# Fitting a helical minibinder to a bacterial P-type ATPase

How do you cover a greasy patch of protein without stranding the charges around it? This site on a bacterial P-type E1-E2 ATPase mixes leucines and isoleucines with acidic and basic side chains. Hydrocarbon benefits from burial, while a charge stripped of water needs a partner.

Target sequence: MNLNIPDYKKIEIDKIVFDLNGTIACDGSLIRGVKAGINSLAADFDIYILTADTFGTAAELLKDLKAELVIIDSSDGSKFKADFIKKLGCKNVIAVGNGNNDALMLKKAELGIAVIGPEGTAAGALREADLISREINDVLAILSKPKRLKATLRK

The starting minibinder, 67 residues long: SRFLRDFRRDVIAYYERARRGGPELRERFRRFAEVTKMALEIMAPNYDPREVESFIRMLEEFIRDVQ

Predicted starting complex, target first:
């Protein structure tokens, strides 16, 4: 099919970066549905999971995920996350985090998604995120529709 | 829901800042609003449908106004 549309914005997203704690994990365990959801997304995306891994347990927790584990080894975790997005190529990346601790990462990515807890507010996340949700499984559902998402981003 | 009411209030504040802002801020808001509308359409079964529909209509109006 030949499309001759001048000024067509090209969306080149092929990577997703998740923060681990407070985003896809709660109390040391993956949130229900995350394993199946991430593994399904791996058909369309290269998937990365960021964690400080303070207790050395992330590799076991994530062993069955089709994702690359990225250990944060910096005292400035916010800067590390943002620099990682830059390293991957900001235009290629969806970033998913918890808003307040991930604002730099969410701003740098082509699409920044914040998952906000019950006590959180949207105000800080709205400055940096393109999408806000209270439920990680809703985010996974949105990402599972990559053609619809790309069409929305081209508008 | 309490989340949707608080979120709507914050979106209105963002819109007001964007409409008085420059082209870059207007475009960032427009994109945020388009993605938020898509998300609300997907998530509608999880919320009061009248609340979601009202929010979507507001976003559509804001998108038109910042362009």
């Amino acid at each position: 099919m030949n499309l001759n549309i001048p000024d067509y914005k090209k969306i080149e997203i092929d990577k997703i970066v998740f923060d681990l704690n407070g985003t896809i994990a709660c109390d040391g365990s993956l949130i229900r549905g995350v394993k199946a959801g991430i593994n399904s997304l791996a058909a369309d995306f290269d998937i990365y999971i960021l964690t400080a891994d303070t207790f050395g347990t992330a590799a076991e927790l994530l062993k069955d995920l089709k994702a690359e584990l990225v250990i944060i080894d910096s005292s400035d975790g916010s800067k590390f996350k943002a620099d990682f997005i830059k390293k991957l190529g900001c235009k290629n990346v969806i970033a998913v985090g918890n808003g307040n601790n991930d604002a730099l990462m969410l701003k740098k990515a082509e699409l920044g998604i914040a998952v906000i807890g019950p006590e959180g507010t949207a105000a800080g996340a709205l400055r940096e995120a393109d999408l806000i949700s209270r439920e990680i499984n809703d985010v996974l559902a949105i990402l599972s529709k990559p053609k619809r998402l790309k069409a929305t981003l081209r508008k | 829901s309490r989340f949707l009411r608080d979120f709507r209030r914050d979106v209105i504040a963002y819109y007001e800042r964007a409409r008085r802002g420059g082209p870059e801020l207007r475009e960032r808001f427009r994109r945020f609003a388009e993605v938020t509308k898509m998300a609300l359409e997907i998530m509608a079964p999880n919320y009061d449908p009248r609340e979601v529909e009202s929010f979507i209509r507001m976003l559509e109006e804001f998108i038109r106004d910042v362009q």

Every structure and outcome here is computed, and none has been confirmed by experiment. A script chooses the replacements, and each candidate is compared with the baseline, the best design so far. Target residues are always labelled as such; all others belong to the binder.

## 1. p.Glu41Asp + p.Asn46Val

Glu41, in helix 2, forms a salt bridge with target Arg148, and loop residue Asn46 hydrogen-bonds to target Asp138. Does this candidate hold on more tightly?

Result: Seemingly not; its predicted grip loosens sharply, and no reliable pose emerges. Aspartate may fall short of the arginine, and valine's side chain cannot hydrogen-bond.

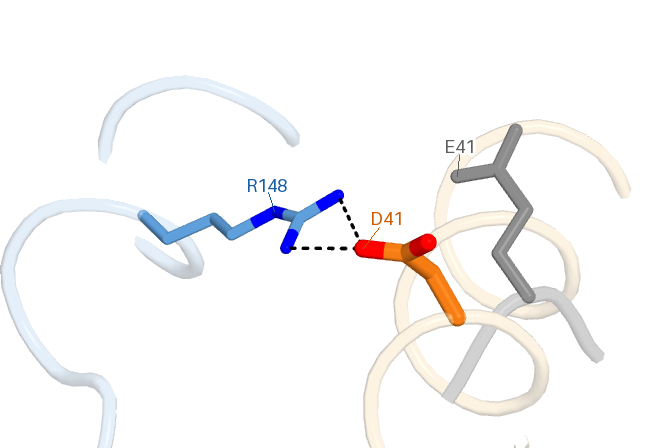
Position 41 (p.Glu41Asp) and target Arg148, with the old side chain gray, the new one orange and the target blue. Each close-up shows one of several predicted models, with close polar atoms joined by dashes; the text goes by what most predictions agree on, which may be fewer bonds.

## 2. p.Arg17Glu + p.Arg20Gly

Neither of these helix 1 arginines touches the target consistently. Do the replacements make the binder less effective?

Result: No; it is predicted to be about equally effective, so the baseline stays. Glu17 pairs with target Arg127, and new contacts appear elsewhere, without apparent net benefit. Glycine's low helix propensity may offset them.

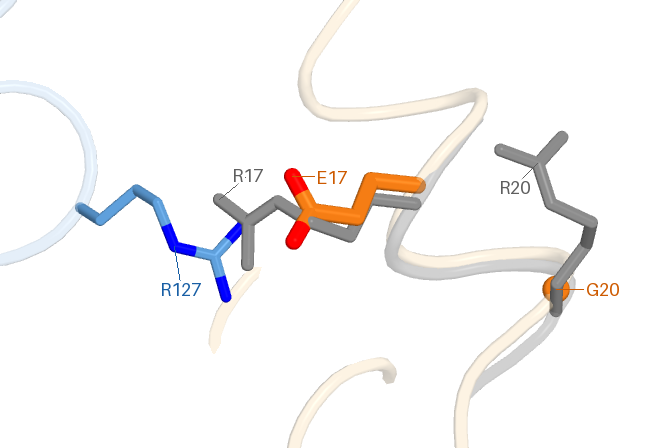
The replacements p.Arg17Glu + p.Arg20Gly, with target Arg127.

## 3. p.Phe3Lys + p.Arg8Met

In helix 1, Phe3 rests against target Arg134, while Arg8 has no regular partner. True or false: this pair would favor binding.

Result: True, as modelled, and it becomes the baseline. Neither new residue makes lasting contact, but Tyr14 now meets target Leu126, and Arg28 hydrogen-bonds to the backbone of target Leu126 and Ala129. Phe32 leaves target Asp130. The benefit may be indirect, through altered seating.

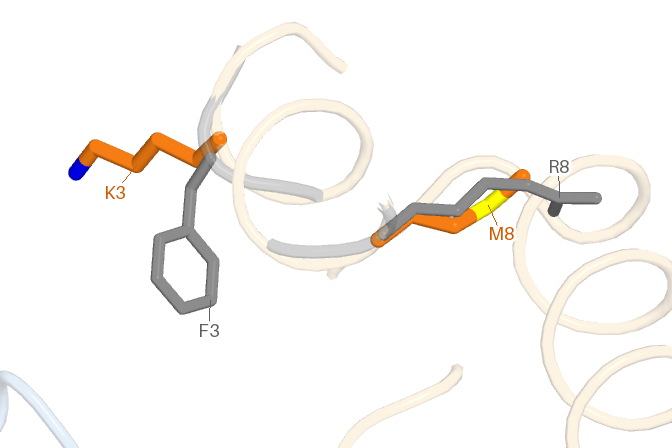
A close-up of p.Phe3Lys + p.Arg8Met.

## 4. p.Val35Ile + p.Lys37Arg + p.Met38Leu

Along helix 2, Val35 touches target Leu131 and Leu149, Lys37 sits near the like-charged target Lys155, and Met38 lies against target Arg148, Leu149 and Thr152. Is this candidate a stronger binder?

Result: No, it is predicted to be much weaker, with no dependable placement. These replacements conserve chemistry but change shape, which a snug interface may not tolerate.

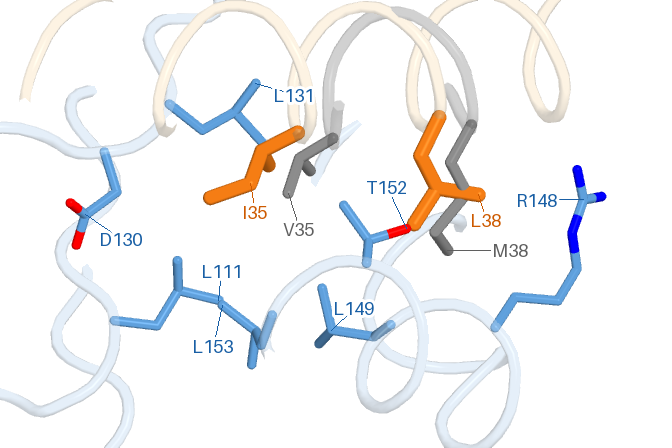
The replacements p.Val35Ile + p.Met38Leu, with target Leu111, Leu131, Arg148 and Leu149.

## 5. p.Tyr14Phe + p.Phe32Ser

Tyr14 and Phe32, on separate helices, both touch target Leu126, and Phe32 also reaches target Leu131. Does the grip tighten?

Result: Seemingly not; the computed grip is far looser and the pose uncertain. Losing the Phe32 ring probably uncovers hydrophobic surface, though the missing tyrosine hydroxyl could also matter.

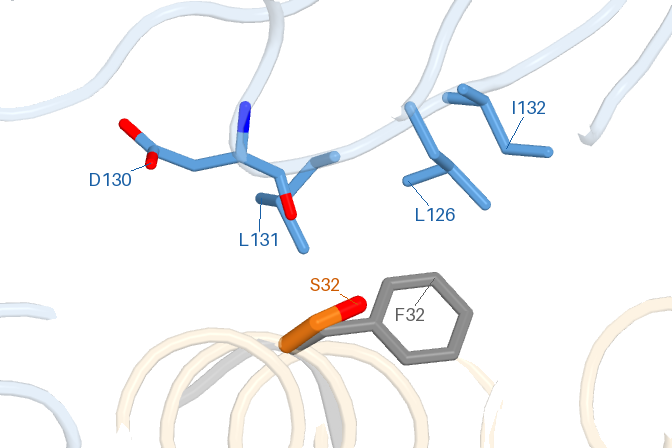
Position 32 (p.Phe32Ser), with target Leu126, Asp130, Leu131 and Ile132.

## 6. p.Tyr47Lys

Tyr47 sits in a loop, without a consistent target partner. Does lysine make the binder less effective?

Result: Yes, far less effective in the prediction, which finds no convincing arrangement. The contacts do not explain this loss.

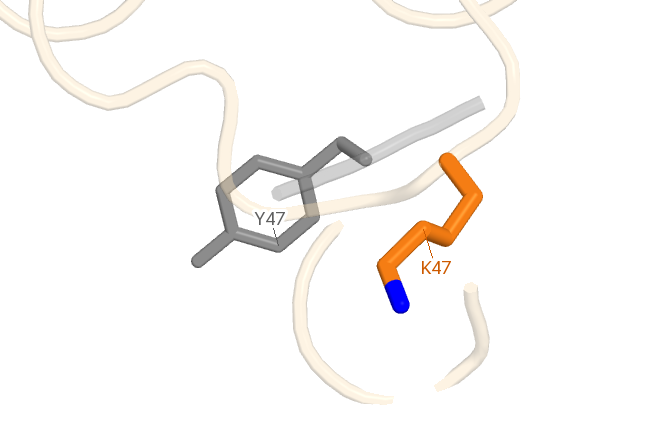
A close-up of p.Tyr47Lys.

## 7. p.Arg17Glu + p.Met38Leu

Arg17 has no lasting contact, whereas Met38 nestles against target Arg148, Leu149 and Thr152. True or false: these replacements would favor binding.

Result: False; they are predicted to disfavor it strongly, leaving the pose unresolved. Since Glu17 was tolerated in candidate 2, suspicion falls on Leu38, whose branch may not fit where flexible methionine does.

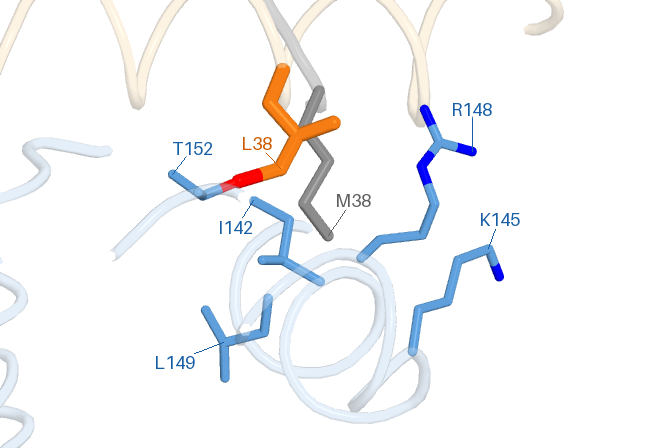
Position 38 (p.Met38Leu), with target Arg148, Leu149 and Thr152.

## 8. p.Arg28Tyr + p.Arg31Asn + p.Glu34Asp

Arg28 hydrogen-bonds to the target backbone, Arg31 engages target Glu110 and Leu153, and Glu34 pairs with target Lys155. Is this a stronger binder?

Result: No, modelled binding is much weaker, without a trustworthy pose. Helix 2 loses both charge and reach, plausibly breaking several polar links at once.

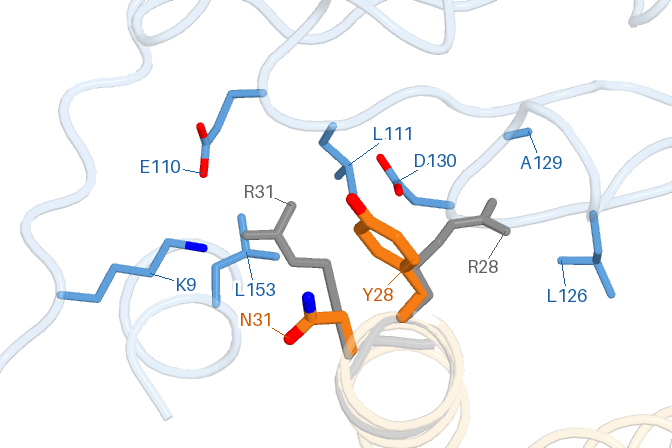
The replacements p.Arg28Tyr + p.Arg31Asn, with target Glu110, Leu126, Ala129 and Leu153.

## 9. p.Lys3Phe + p.Phe7Leu + p.Tyr47Lys

Lys3 and Tyr47 lack regular partners, while Phe7 leans on target Ile132. Does this candidate hold on more tightly?

Result: Seemingly yes; predicted binding improves, giving a new baseline. The restored Phe3 covers target Ile132, Ser133 and Arg134, Leu7 only grazes the surface, and Lys47 forms a salt bridge with target Asp138. Phe32 shifts from target Leu131 to target Asp130 and Ile132, and Arg28 loses its backbone bonds. Lys47 fared badly alone, so its effect appears to depend on context.

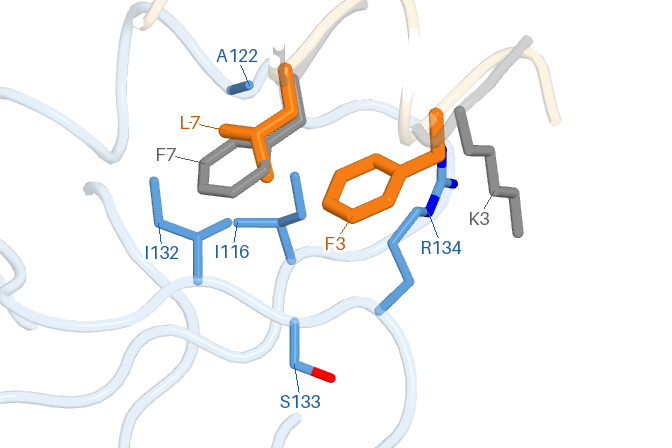
The replacements p.Lys3Phe + p.Phe7Leu, with target Ala122, Ile132, Ser133 and Arg134.

## 10. p.Phe3Asp + p.Arg28Tyr + p.Arg31Val

Phe3 spans target Ile132 to Arg134, Arg28 skims target Arg127 to Ala129, and Arg31 holds target Glu110. Do these replacements make the binder less effective?

Result: Yes, expected binding drops steeply, and no clear pose remains. Aspartate cannot supply a ring's packing, nor valine a salt bridge, but individual blame is unresolved.

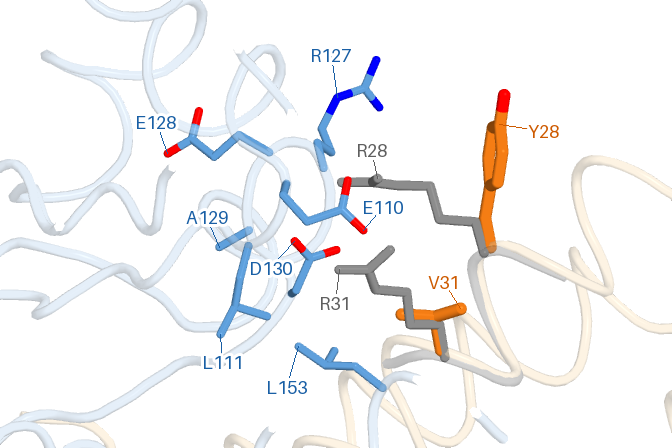
The replacements p.Arg28Tyr + p.Arg31Val, with target Glu110, Arg127, Glu128 and Ala129.

## 11. p.Leu7Ile + p.Lys47Leu

Leu7 brushes target Ala122 and Ile132, and Lys47 pairs with target Asp138. True or false: this combination would favor binding.

Result: False; it heavily disfavors predicted binding. Ile7 just reaches target Ile132, Leu47 finds no stable partner, and Glu34 loses its bridge to target Lys155. The lost charge pairs are a plausible cause.

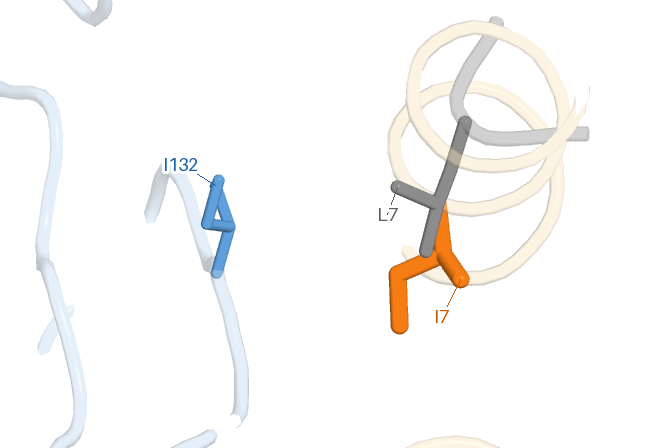
Position 7 (p.Leu7Ile), with target Ile132.

## 12. p.Arg31Lys + p.Val35Thr + p.Glu41Lys

Arg31 pairs with target Glu110, Val35 sits against target Leu111 and Leu131, and Glu41 bridges to target Arg148. Is this candidate stronger?

Result: No, it is computed to bind far more weakly and cannot be placed reliably. Threonine may bury a hydroxyl among leucines, and Lys41 may repel the target arginine.

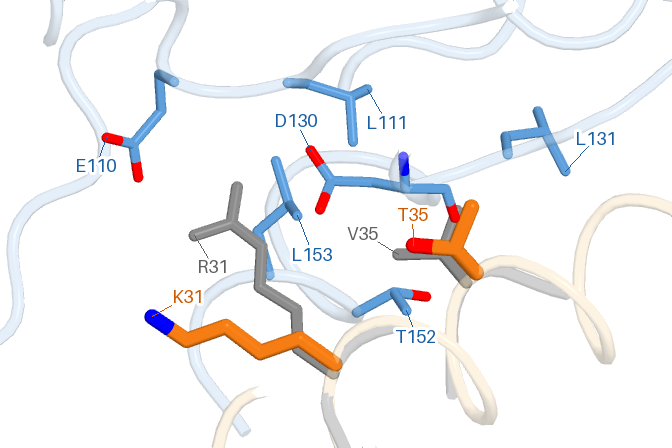
The replacements p.Arg31Lys + p.Val35Thr, with target Glu110, Leu111, Asp130 and Leu131.

## 13. p.Arg28Trp

Arg28 makes only glancing contact with target Arg127, Glu128 and Ala129. Does tryptophan tighten the hold?

Result: Seemingly not; the modelled hold slackens greatly, with no settled pose. Tyrosine here also accompanied large losses, suggesting that a bulky ring substitutes poorly for a flexible, charged hydrogen-bond donor.

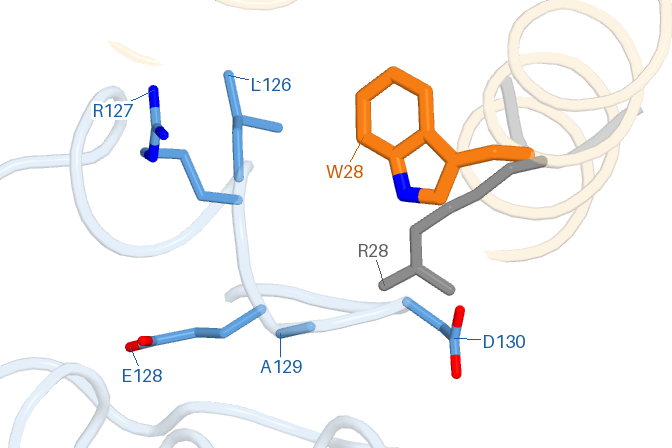
Position 28 (p.Arg28Trp), with target Leu126 through Asp130.

## 14. p.Arg31Lys

Arg31 engages target Glu110 through packing, a salt bridge and a backbone hydrogen bond. Does lysine alone make the binder less effective?

Result: No, it is predicted to be more effective and becomes the baseline. Lys31 keeps the backbone bond but moves its packing and salt bridge to target Asp130, while Phe3 loses touch with target Ser133. Lysine's compact charged tip may fit better between the two acids. This also points toward the other replacements as candidate 12's problem.

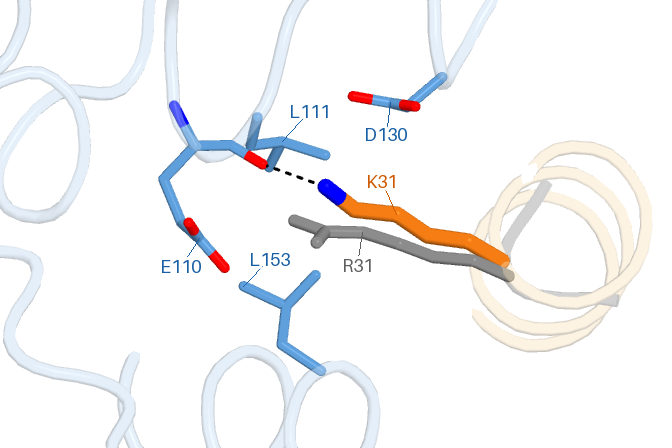
Position 31 (p.Arg31Lys), with target Glu110, Leu111, Asp130 and Leu153.

## 15. p.Ala13Glu + p.Ile42Leu

Ala13, in helix 1, has no regular partner; Ile42, in helix 2, contacts target Ile142, Lys145 and Arg148. True or false: these replacements would favor binding.

Result: False; computed binding is far worse. The binder adopts another pose, with Leu42 against target Phe80, Asp83 and Phe84 and Glu13 unengaged. Isoleucine's shape may matter at the original site, though the added charge could contribute.

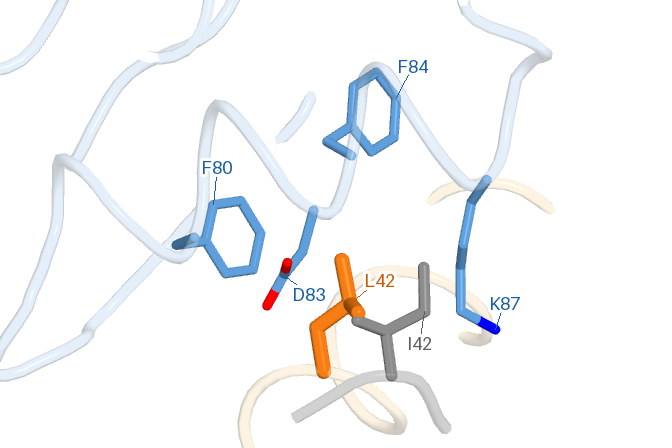
Position 42 (p.Ile42Leu), with target Phe80, Asp83, Phe84 and Lys87.

## 16. p.Arg30His + p.Phe32Tyr + p.Ala39Leu

Arg30, near target Lys9, hydrogen-bonds to the backbone of target Lys155. Phe32 covers target Leu126, Asp130 and Ile132, and Ala39 meets target Leu131 and Ile142. Is this a stronger binder?

Result: No, it is expected to be much weaker, and its placement is unclear. Extra bulk at 32 and 39 may crowd the interface, while histidine may not reach the backbone.

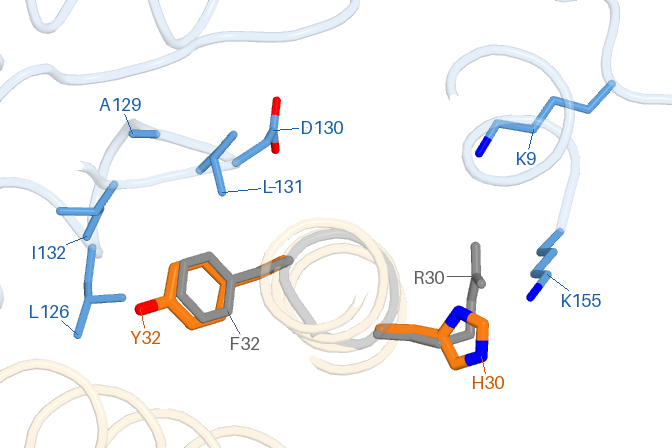
The replacements p.Arg30His + p.Phe32Tyr, with target Lys9, Leu126, Ile132 and Lys155.

## 17. p.Glu34Trp + p.Val35Phe + p.Lys47Asn

Glu34 and Lys47 bridge to target Lys155 and Asp138 respectively, and Val35 touches target Leu111 and Leu131. Does this candidate grip more tightly?

Result: Seemingly not; its predicted grip weakens drastically. Trp34 meets target Ile5 and Pro6, Phe35 meets target Leu3, Ile5, Ile11 and Leu111, and Asn47 goes unpartnered. This packing near the target's N-terminus apparently cannot repay the lost bridges and the contacts surrendered by Arg30, Met38 and Ala39.

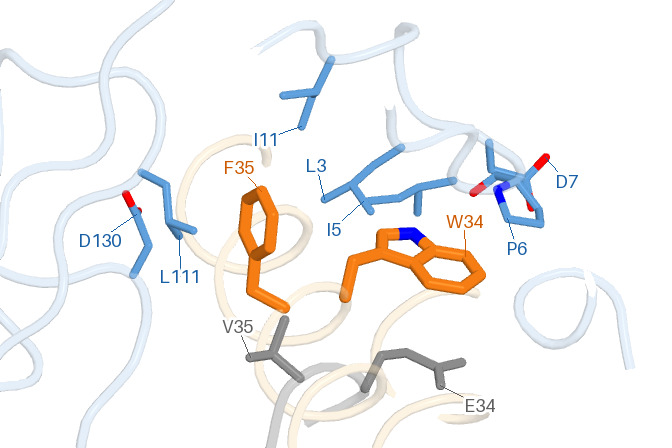
The replacements p.Glu34Trp + p.Val35Phe, with target Leu3, Ile5, Pro6, Ile11 and Leu111.

## 18. p.Glu27Asp

Glu27, in helix 2, forms a salt bridge with target Lys9. Does shortening it make the binder less effective?

Result: Yes, much less effective as modelled, with no credible pose. The charge is unchanged, so lost reach or aspartate's poorer helix propensity may be responsible.

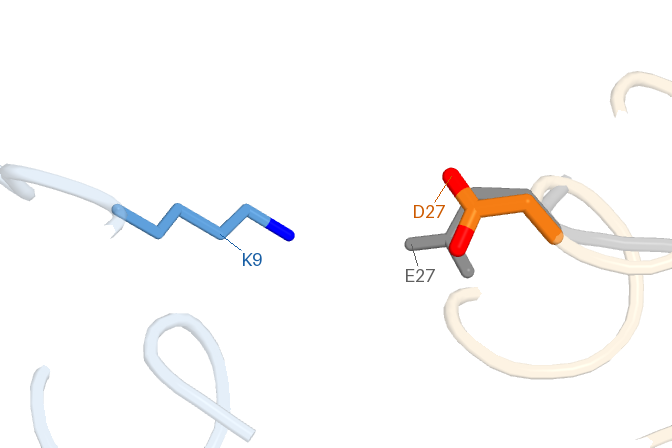
Position 27 (p.Glu27Asp), with target Lys9.

## 19. p.Ala39Ser

Ala39 tucks its methyl group against target Leu131 and Ile142. True or false: serine would favor binding.

Result: False; predicted binding is about the same, and the baseline stays. However, Ser39 contacts target Phe80, outside the usual site, so this need not mean that the original position accepts a hydroxyl.

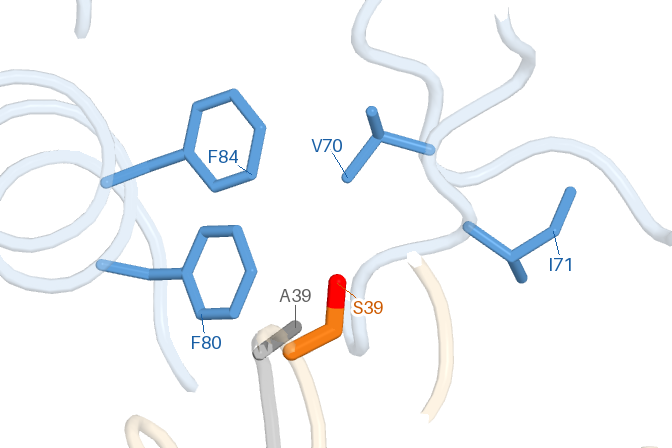
Position 39 (p.Ala39Ser), with target Val70, Ile71, Phe80 and Phe84.

## What this target wants

The best design is candidate 14, predicted to bind far better than the start. It carries p.Phe7Leu + p.Arg8Met + p.Arg31Lys + p.Tyr47Lys.

Final sequence: SRFLRDLMRDVIAYYERARRGGPELRERFRKFAEVTKMALEIMAPNKDPREVESFIRMLEEFIRDVQ

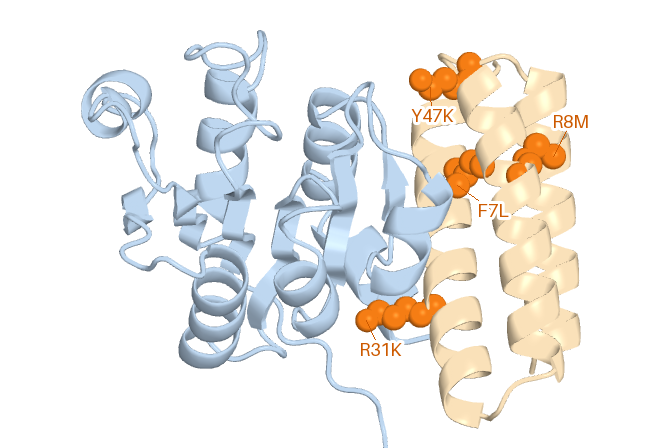
The final complex, with the target pale blue, the binder pale orange and side chains that differ from the start as orange spheres.

The predictions favor a closely fitted hydrophobic stripe along helix 2. It places aromatic Phe32 on target Leu126 and Ile132, compact Val35 on target Leu111 and Leu131, flexible Met38 on target Leu149, and small Ala39 and branched Ile42 on target Ile142. From helix 1, Phe3 and Tyr14 add ring contacts, although one improved baseline lacked Phe3.

Around that stripe, they favor long side chains of complementary charge. Glu27, Glu34 and Glu41 meet target Lys9, Lys155 and Arg148, while Lys31 and Lys47 meet target Asp130 and Asp138. Arg28 and Arg30 hydrogen-bond to the target backbone. Only Lys31 is isolated as an improvement, and Lys47 succeeds only alongside the changes at 3 and 7.

The clearest things to avoid are tryptophan at 28 and a shorter acid at 27. With less certainty, because the replacements came in groups, the predictions also argue against reshaping positions 32, 35, 38 and 42, enlarging 39, or removing or reversing the paired charges.